# An antibody Fv against ferredoxin-thioredoxin reductase subunit A2

Target, chloroplastic ferredoxin-thioredoxin reductase subunit A2 from Arabidopsis thaliana: CDIAVKSAASVDADADLSSSTSLETEEDEKAKEKIGARVRVTVPLKVYHVVRVPEVELMGMEGFIKDYVVLWKGKKISANLPFKVQFVKEIEGRGPVKFFTHLKEDEFELIDP

Starting Fv: VH: QVQLQESGPGLVKPSETLSLTCTVSGFSVSDYSWHWVRQAPGKGLEWLGVIYPGGSTNYNTPFTSRLTISVDTSKNQFSLKLSSVTAADTAVYYCARKYYGGFAHWGQGTLVTVSS VL: EIVLTQSPDFQSVTPKEKVTITCRASQSVDNYLHWYQQKPDQSPKLLIKHASTLQSGIPSRFSGSGSGTDFTLTINSLEAEDAATYYCQQSDNLLWTFGQGTKLEIK

This is the structural model for those sequences.
Amino acid sequence: CDIAVKSAASVDADADLSSSTSLETEEDEKAKEKIGARVRVTVPLKVYHVVRVPEVELMGMEGFIKDYVVLWKGKKISANLPFKVQFVKEIEGRGPVKFFTHLKEDEFELIDP
Amino acid sequence: QVQLQESGPGLVKPSETLSLTCTVSGFSVSDYSWHWVRQAPGKGLEWLGVIYPGGSTNYNTPFTSRLTISVDTSKNQFSLKLSSVTAADTAVYYCARKYYGGFAHWGQGTLVTVSS
Amino acid sequence: EIVLTQSPDFQSVTPKEKVTITCRASQSVDNYLHWYQQKPDQSPKLLIKHASTLQSGIPSRFSGSGSGTDFTLTINSLEAEDAATYYCQQSDNLLWTFGQGTKLEIK
Repeated sequence: CDIAVKSAASVDADADLSSSTSLETEEDEKAKEKIGARVRVTVPLKVYHVVRVPEVELMGMEGFIKDYVVLWKGKKISANLPFKVQFVKEIEGRGPVKFFTHLKEDEFELIDP
Repeated sequence: QVQLQESGPGLVKPSETLSLTCTVSGFSVSDYSWHWVRQAPGKGLEWLGVIYPGGSTNYNTPFTSRLTISVDTSKNQFSLKLSSVTAADTAVYYCARKYYGGFAHWGQGTLVTVSS
Repeated sequence: EIVLTQSPDFQSVTPKEKVTITCRASQSVDNYLHWYQQKPDQSPKLLIKHASTLQSGIPSRFSGSGSGTDFTLTINSLEAEDAATYYCQQSDNLLWTFGQGTKLEIK
């Protein structure tokens, strides 16, 4: 089973343009209804952008959907990973550290608390 | 054009369960997220919780043990149940739909009084 | 819990004047801050979403600004119909909160 590797930063380059425009599809509009939902990562994924943590395995981690991003500077982008998801990981010596990762719909499931 | 309408008893006795229904017109209840917000007389707005497409929920911390939000697709409705009510639960209850994080659509609200 | 503190709690204002209402968050909410108008015995009405985006159908005299912890709602030329209570609301985390409200009355 291959482990998918993601490189997403706690400060990313994507514009946070979460407004409705004529460029967004009905599917995009319905996906935005999930903003705020709790999620769990369901596939092997690794990220490297958490400060002083060389690698974080995301599979099984819980977070929530912070935003749904399909526009950059007012233009529709190729939204391979449109869900901006926030995680918090306890780091020894630092306490809780917030970070973000962009995911696609088949990489997580919605959960109850 | 979505329309939301709250319904339910206006009077509930202490310790009983407050039960409200929101009837949705114009949208399928199963495709969208739905919220409950309340406002005690003379007070501000308080978010209670949400149900997302697929049925997952999230409730504000004071309500996690008492609140249930659910969907009835056959009637195109979603509902709120708040158990073990006290006078502090007297409020106008609104159903609402979020659009991008802001509540763009609200029901007209229904006053529920908790009294012996 | 993110606490939103509005200022002022109450203001008596003259038509045609510029009015500002502030909302301060206890921690950063980035731009996930929204404004509502509520008239007596009515449901709240969304005015501004994401700090500065005017909701469809809202008069252009309303505007919003700010990010992070400090936000402002501005009414550039107050009209008598703008007498209402105004609320800010954040959607930055799992627990959404409202400010305590600012009541505007017309002199």

Numbering is sequential along each chain. The heavy chain initially meets the target's helical K30–K34 stretch, strand residues G36 and A37, and D112. The light chain covers target R38, F64, K66 and D67. All structures and outcomes here are computed, not measured. Each design modifies the baseline, the best design so far.

## The heavy-chain loops along the helix

Design 1 combines heavy-chain D31Y and R97K, replacing residues that form salt bridges with target K30 and E33, respectively. Carrying both, the Fv is predicted to bind more weakly than the baseline. No reliable pose emerges, so contacts cannot explain the loss.

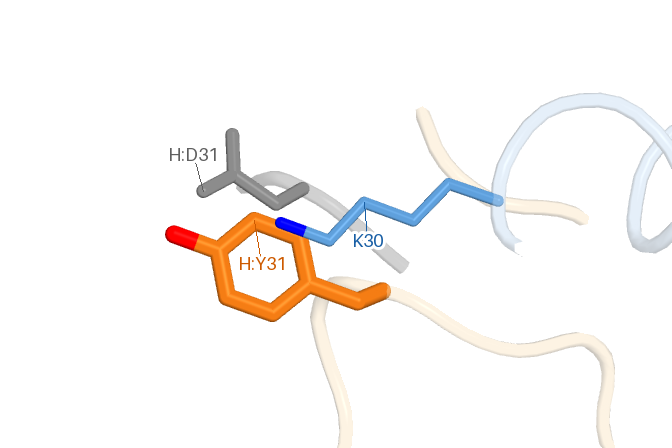
Heavy-chain D31Y beside target K30, with the old side chain gray, the new one orange and the target blue. Only one of the repeated predictions is pictured each time, with dashes for its possible hydrogen bonds; the description keeps to bonds found in a majority of the models.

Design 2 makes heavy-chain Y32R and Y100N plus light-chain H50Q. The first tyrosine lies against target K30 and E33, the second meets S19, S20, E29 and K32, and the histidine lacks a steady partner. Against the baseline, this variant ties on predicted affinity. The arginine pairs with target E33 and the asparagine hydrogen-bonds to D16 and K32, perhaps offsetting lost aromatic packing.

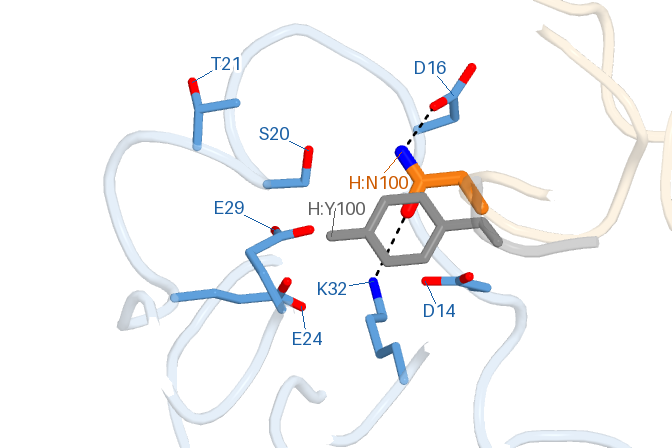
Heavy-chain Y100N with target D16, S20, E29 and K32.

Design 3 makes heavy-chain Y99K, where tyrosine grazes target S20 and E29. Following this substitution, the Fv is expected to bind about as tightly as the baseline. Lysine only brushes target E29, suggesting a peripheral position.

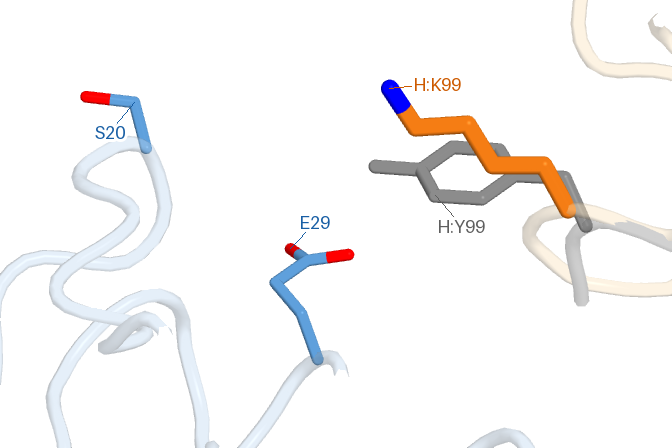
Heavy-chain Y99K with target S20 and E29.

## CDR-H2 and its neighboring loops

Design 4 pairs heavy-chain S56H with light-chain D92T. The serine skims target L110–D112, while the aspartate forms a salt bridge with target K66. The computed verdict is detrimental. The pose shifts, histidine rests on target L110, and threonine hydrogen-bonds to K66. Losing the charge pair is a plausible cause, though neither substitution is isolated.

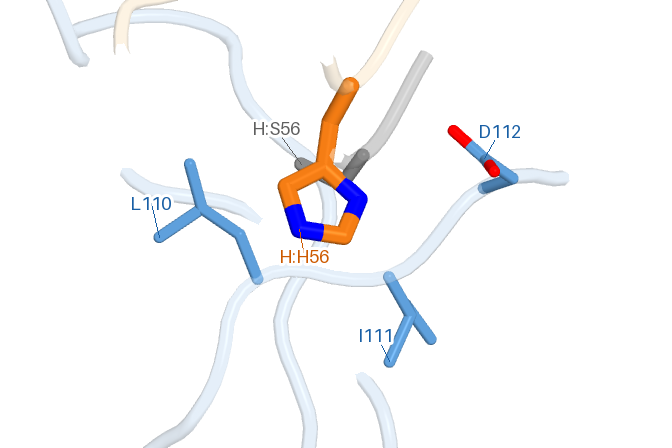
Heavy-chain S56H with target L110, I111 and D112.

Design 5 makes heavy-chain D31E, K98F and Y100N. On the target, the aspartate pairs with K30, the lysine grazes K32, E33 and I35, and the tyrosine meets S19, S20, E29 and K32. With these substitutions, binding is expected to decrease. Glutamate keeps the salt bridge, phenylalanine hardly reaches target E33, and asparagine hydrogen-bonds to K32. Removing a positive charge near target E33 may contribute.

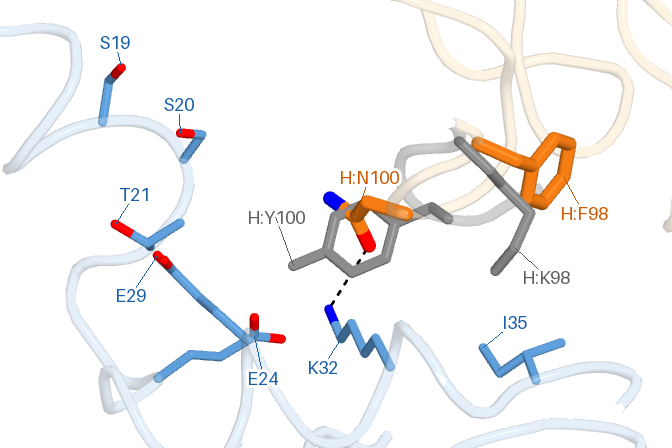
Heavy-chain Y100N and K98F with target S19, S20, E29, K32 and I35.

Design 6 combines heavy-chain S56V with light-chain N93S and L94F. The serine skims target L110–D112, the asparagine grazes F64, and the leucine lies against R38 and F64. Carrying these, the Fv is predicted to bind more strongly and becomes the baseline. Valine packs against target L110–D112, phenylalanine covers R38 and F64, and the new serine remains marginal. Fuller nonpolar packing at either patch could explain the gain.

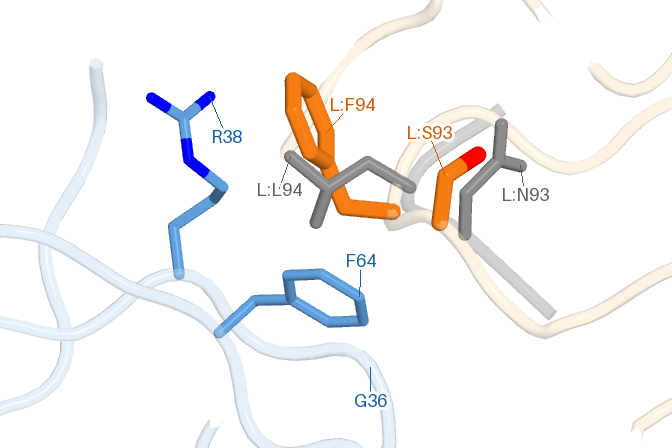
Light-chain L94F and N93S with target G36, R38 and F64.

Design 7 makes heavy-chain Y52F. The tyrosine contacts target K34, A37 and L110 and hydrogen-bonds to the backbone of G36 and A37. Against the baseline, the variant ties on modelled affinity. Phenylalanine keeps the packing without those bonds, so the hydroxyl appears dispensable.

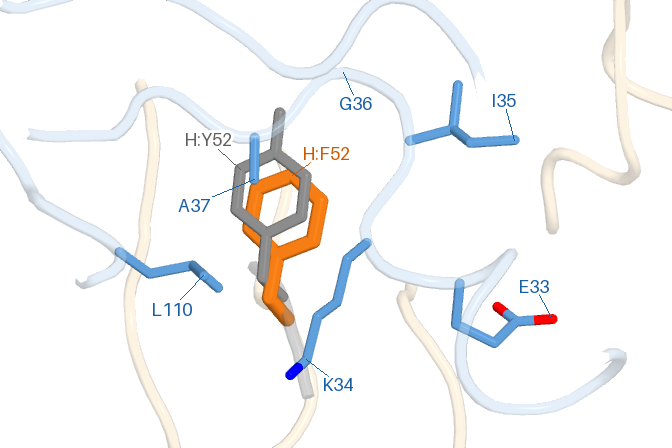
Heavy-chain Y52F with target K34, G36, A37 and L110.

Design 8 makes heavy-chain S33R, N58Y and Y99H. The original residues hydrogen-bond to target E33, the backbone of R38 and I111, and E29, respectively. Following these substitutions, the Fv is expected to bind far less tightly. Those partners remain, and arginine even adds a salt bridge to target E33, so the contacts offer little explanation. Larger side chains may crowd a close fit.

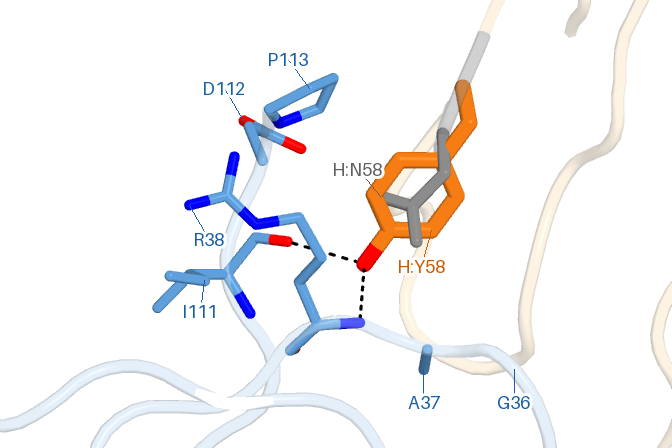
Heavy-chain N58Y with target A37, R38, I111 and P113.

Design 9 pairs heavy-chain Y52F with G101N. The tyrosine engages target K34, G36, A37 and L110, while the glycine has no consistent contact. The computed verdict is beneficial, and both substitutions enter the baseline. Asparagine lightly touches target I35, K66 and D67, and heavy-chain Y100 gains a hydrogen bond to target D67. Since Y52F alone is neutral, G101N likely supplies the gain, perhaps by settling the loop.

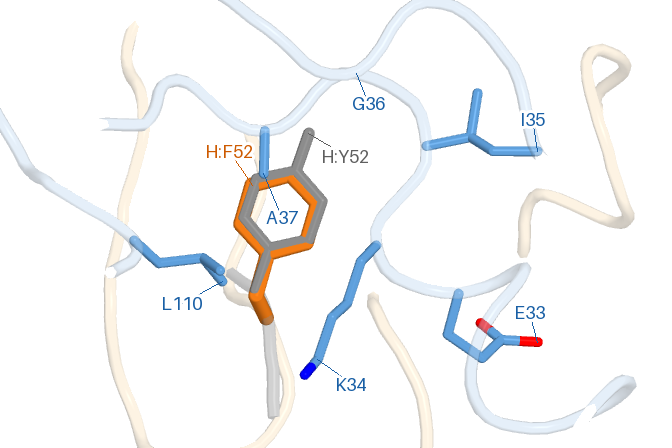
Heavy-chain Y52F with target K34, I35, A37 and L110.

## Charged patches and the rim

Design 10 makes heavy-chain Y100K, where tyrosine lies against target K32, I35 and D67 and hydrogen-bonds to the last. With lysine in place, binding is expected to stay level. A new salt bridge to target D67 may be cancelled by repulsion from nearby target K32.

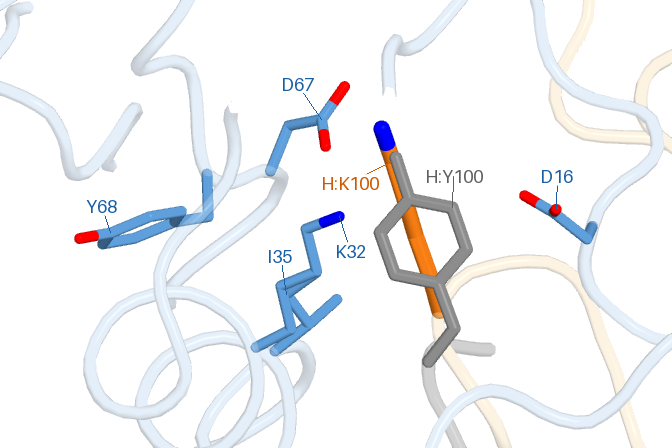
Heavy-chain Y100K with target K32, I35 and D67.

Design 11 combines heavy-chain T57S and N58S with light-chain D92W. The threonine hydrogen-bonds to target D112, the asparagine to the backbone of R38 and I111, and the aspartate pairs with K66 and K98. Carrying these, the Fv is predicted to be a far weaker binder. The pose moves, both serines make only glancing contact, and tryptophan lies on target K66 and F100. Its bulk apparently cannot make up for the combined loss of polar interactions.

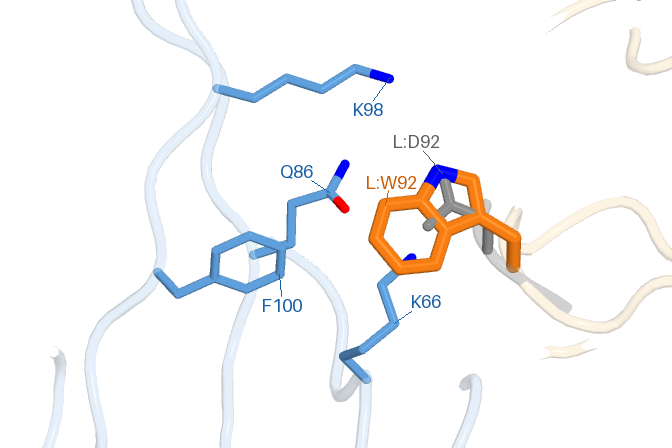
Light-chain D92W with target K66, Q86, K98 and F100.

Design 12 repeats heavy-chain Y99K, with the tyrosine now packed against and hydrogen-bonded to target E29. Against the baseline, the variant ties on predicted affinity. Lysine merely grazes target L17, suggesting that the tyrosine's contact adds little.

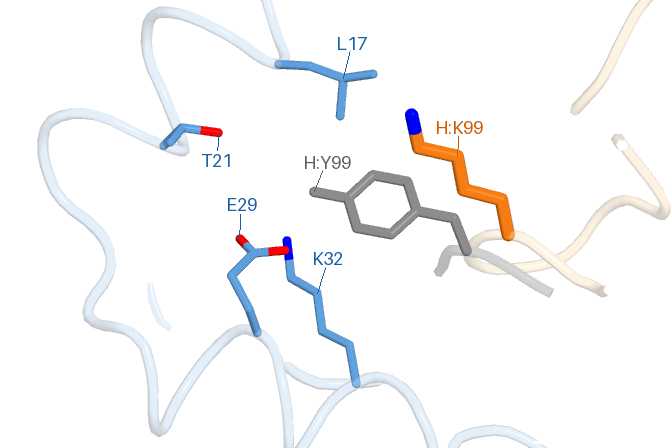
Heavy-chain Y99K with target L17, T21, E29 and K32.

Design 13 makes light-chain N31D and S52T, at positions without lasting target contact. Following these substitutions, the Fv is expected to bind about as tightly as before. Neither new residue engages the target, which probably explains the result.

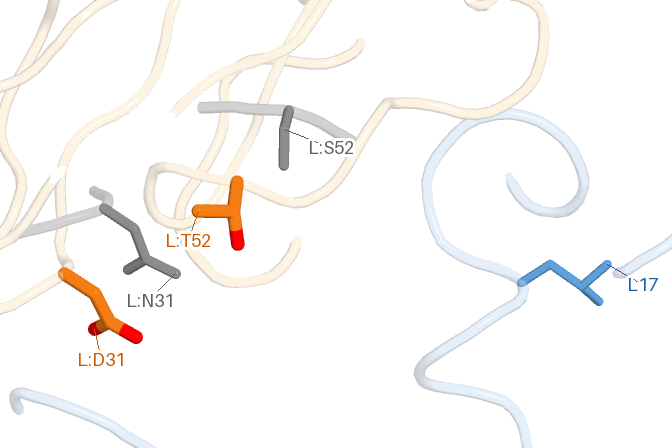
Light-chain N31D and S52T with target L17.

Design 14 combines heavy-chain T57N and Y100I with light-chain H50I. The threonine bonds to target D112, the tyrosine meets K32, I35 and D67, and the histidine has no regular partner. The computed verdict is slightly detrimental. Asparagine only skims target I111–P113, heavy-chain I100 packs along target S18–S20 and K32, and light-chain I50 brushes target A15 and S18. Lost hydrogen bonds to the two target aspartates may account for the dip.

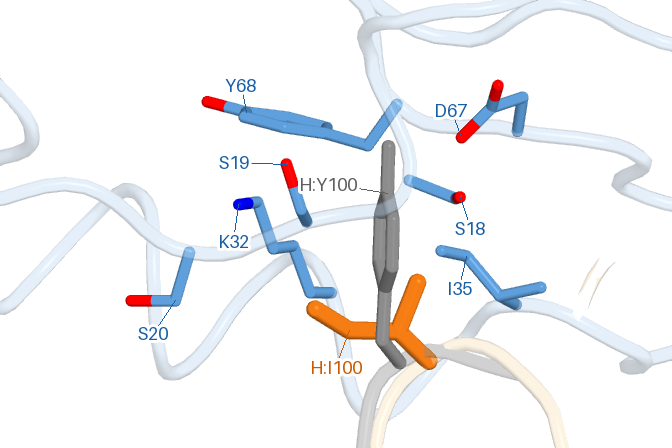
Heavy-chain Y100I with target S18–S20, K32, I35 and D67.

## The strands, the helix and the C-terminal tail

Design 15 makes light-chain F94L, where phenylalanine rests on target R38 and F64. With leucine restored, binding is expected to decrease. Leucine reaches the same partners, but heavy-chain T57 and N58 lose hydrogen bonds to target D112 and R38. This supports a role for phenylalanine in design 6: a flat ring probably suits the arginine and aromatic surfaces better.

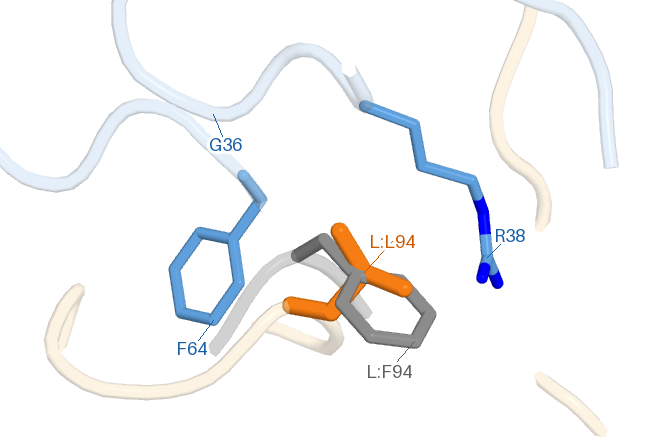
Light-chain F94L with target G36, R38 and F64.

Design 16 makes heavy-chain Y32S, V56Y and R97N. The tyrosine contacts target E33, the arginine pairs with it, and the valine covers target L110–D112. Carrying these, the Fv is predicted to bind more weakly. Serine hydrogen-bonds to target E33, asparagine scarcely reaches it, and the new tyrosine covers only L110 and I111. The missing salt bridge is a likely contributor.

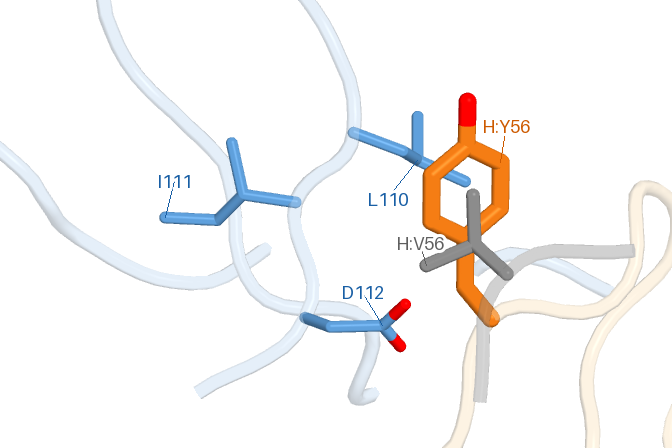
Heavy-chain V56Y with target L110, I111 and D112.

Design 17 makes heavy-chain T57Y, R97N and K98R, replacing the partners of target D112, E33 and the I35 backbone. Against the baseline, this variant loses on modelled affinity. In a shifted pose, tyrosine lies on target D112 and P113, asparagine hydrogen-bonds to E33, and arginine just brushes E33 and I35. A neutral hydrogen bond may be a poor replacement for the salt bridge, though the effects are not separated.

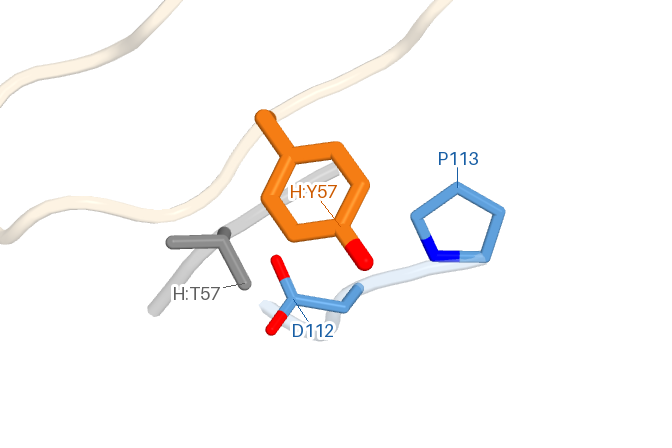
Heavy-chain T57Y with target D112 and P113.

Design 18 makes heavy-chain S33H and T57H, where small hydroxyl residues hydrogen-bond to target E33 and D112. Following these substitutions, the Fv is expected to bind far less tightly. The pose is too uncertain to interpret, although design 8 also enlarges heavy-chain S33 and falls sharply.

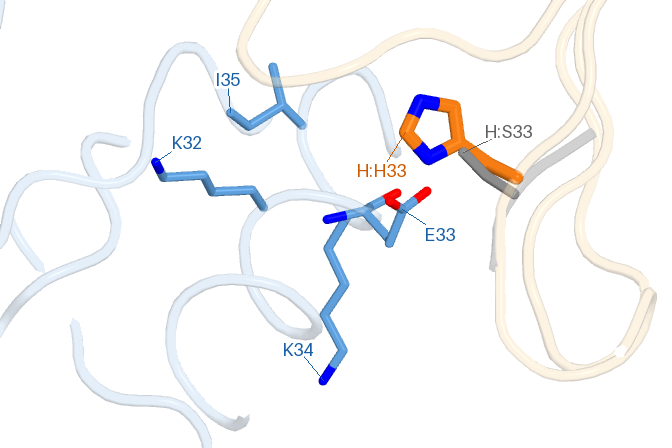
Heavy-chain S33H with target K32–I35.

Design 19 makes light-chain H50Y, where histidine has no stable target contact. The computed verdict is slightly beneficial, and the substitution is kept. Tyrosine hydrogen-bonds to target D67, probably through its longer reach. Heavy-chain Y100 meanwhile trades its bond to target D67 for one to E24, which may limit the net gain.

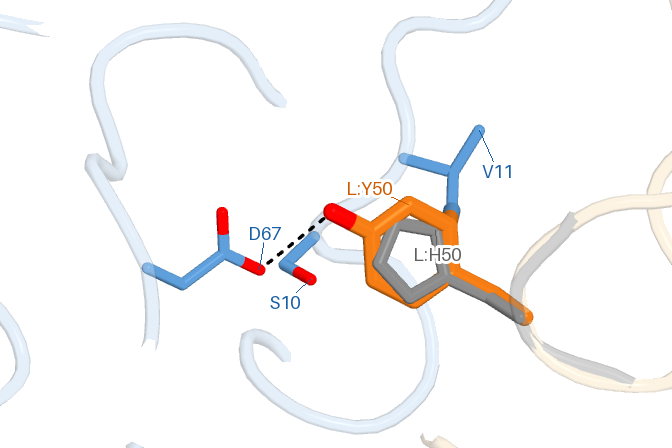
Light-chain H50Y with target S10, V11 and D67, the old binder overlaid on the new pose.

## The whole interface

Design 19 is the best overall, carrying heavy-chain Y52F, S56V and G101N and light-chain H50Y, N93S and L94F. Its predicted binding is far better than the starting Fv's, with moderate confidence in the modelled interface.

Final Fv: VH: QVQLQESGPGLVKPSETLSLTCTVSGFSVSDYSWHWVRQAPGKGLEWLGVIFPGGVTNYNTPFTSRLTISVDTSKNQFSLKLSSVTAADTAVYYCARKYYNGFAHWGQGTLVTVSS VL: EIVLTQSPDFQSVTPKEKVTITCRASQSVDNYLHWYQQKPDQSPKLLIKYASTLQSGIPSRFSGSGSGTDFTLTINSLEAEDAATYYCQQSDSFLWTFGQGTKLEIK

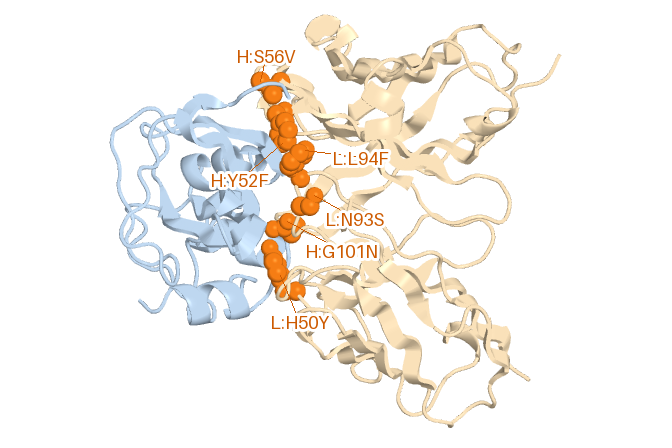
The final complex, with the target pale blue, the binder pale orange and side chains that differ from the start as orange spheres.

The predictions favor a small polar heavy-chain S33 and a positive R97 around target E33, and an acidic light-chain D92 facing target K66 and K98. Along the target's L110–P113 tail, they favor compact, nonpolar heavy-chain V56 beside polar T57 and N58. These preferences all rest on combined substitutions.

More direct evidence supports aromatic light-chain F94 against target R38 and F64, and hydrogen-bonding heavy-chain N101 and light-chain Y50 near target D67. Heavy-chain position 52 accepts tyrosine or phenylalanine, and positions 99 and 100 tolerate lysine without benefit. The predictions disfavor designs that enlarge heavy-chain S33, replace heavy-chain T57 or R97, or remove the charge of light-chain D92.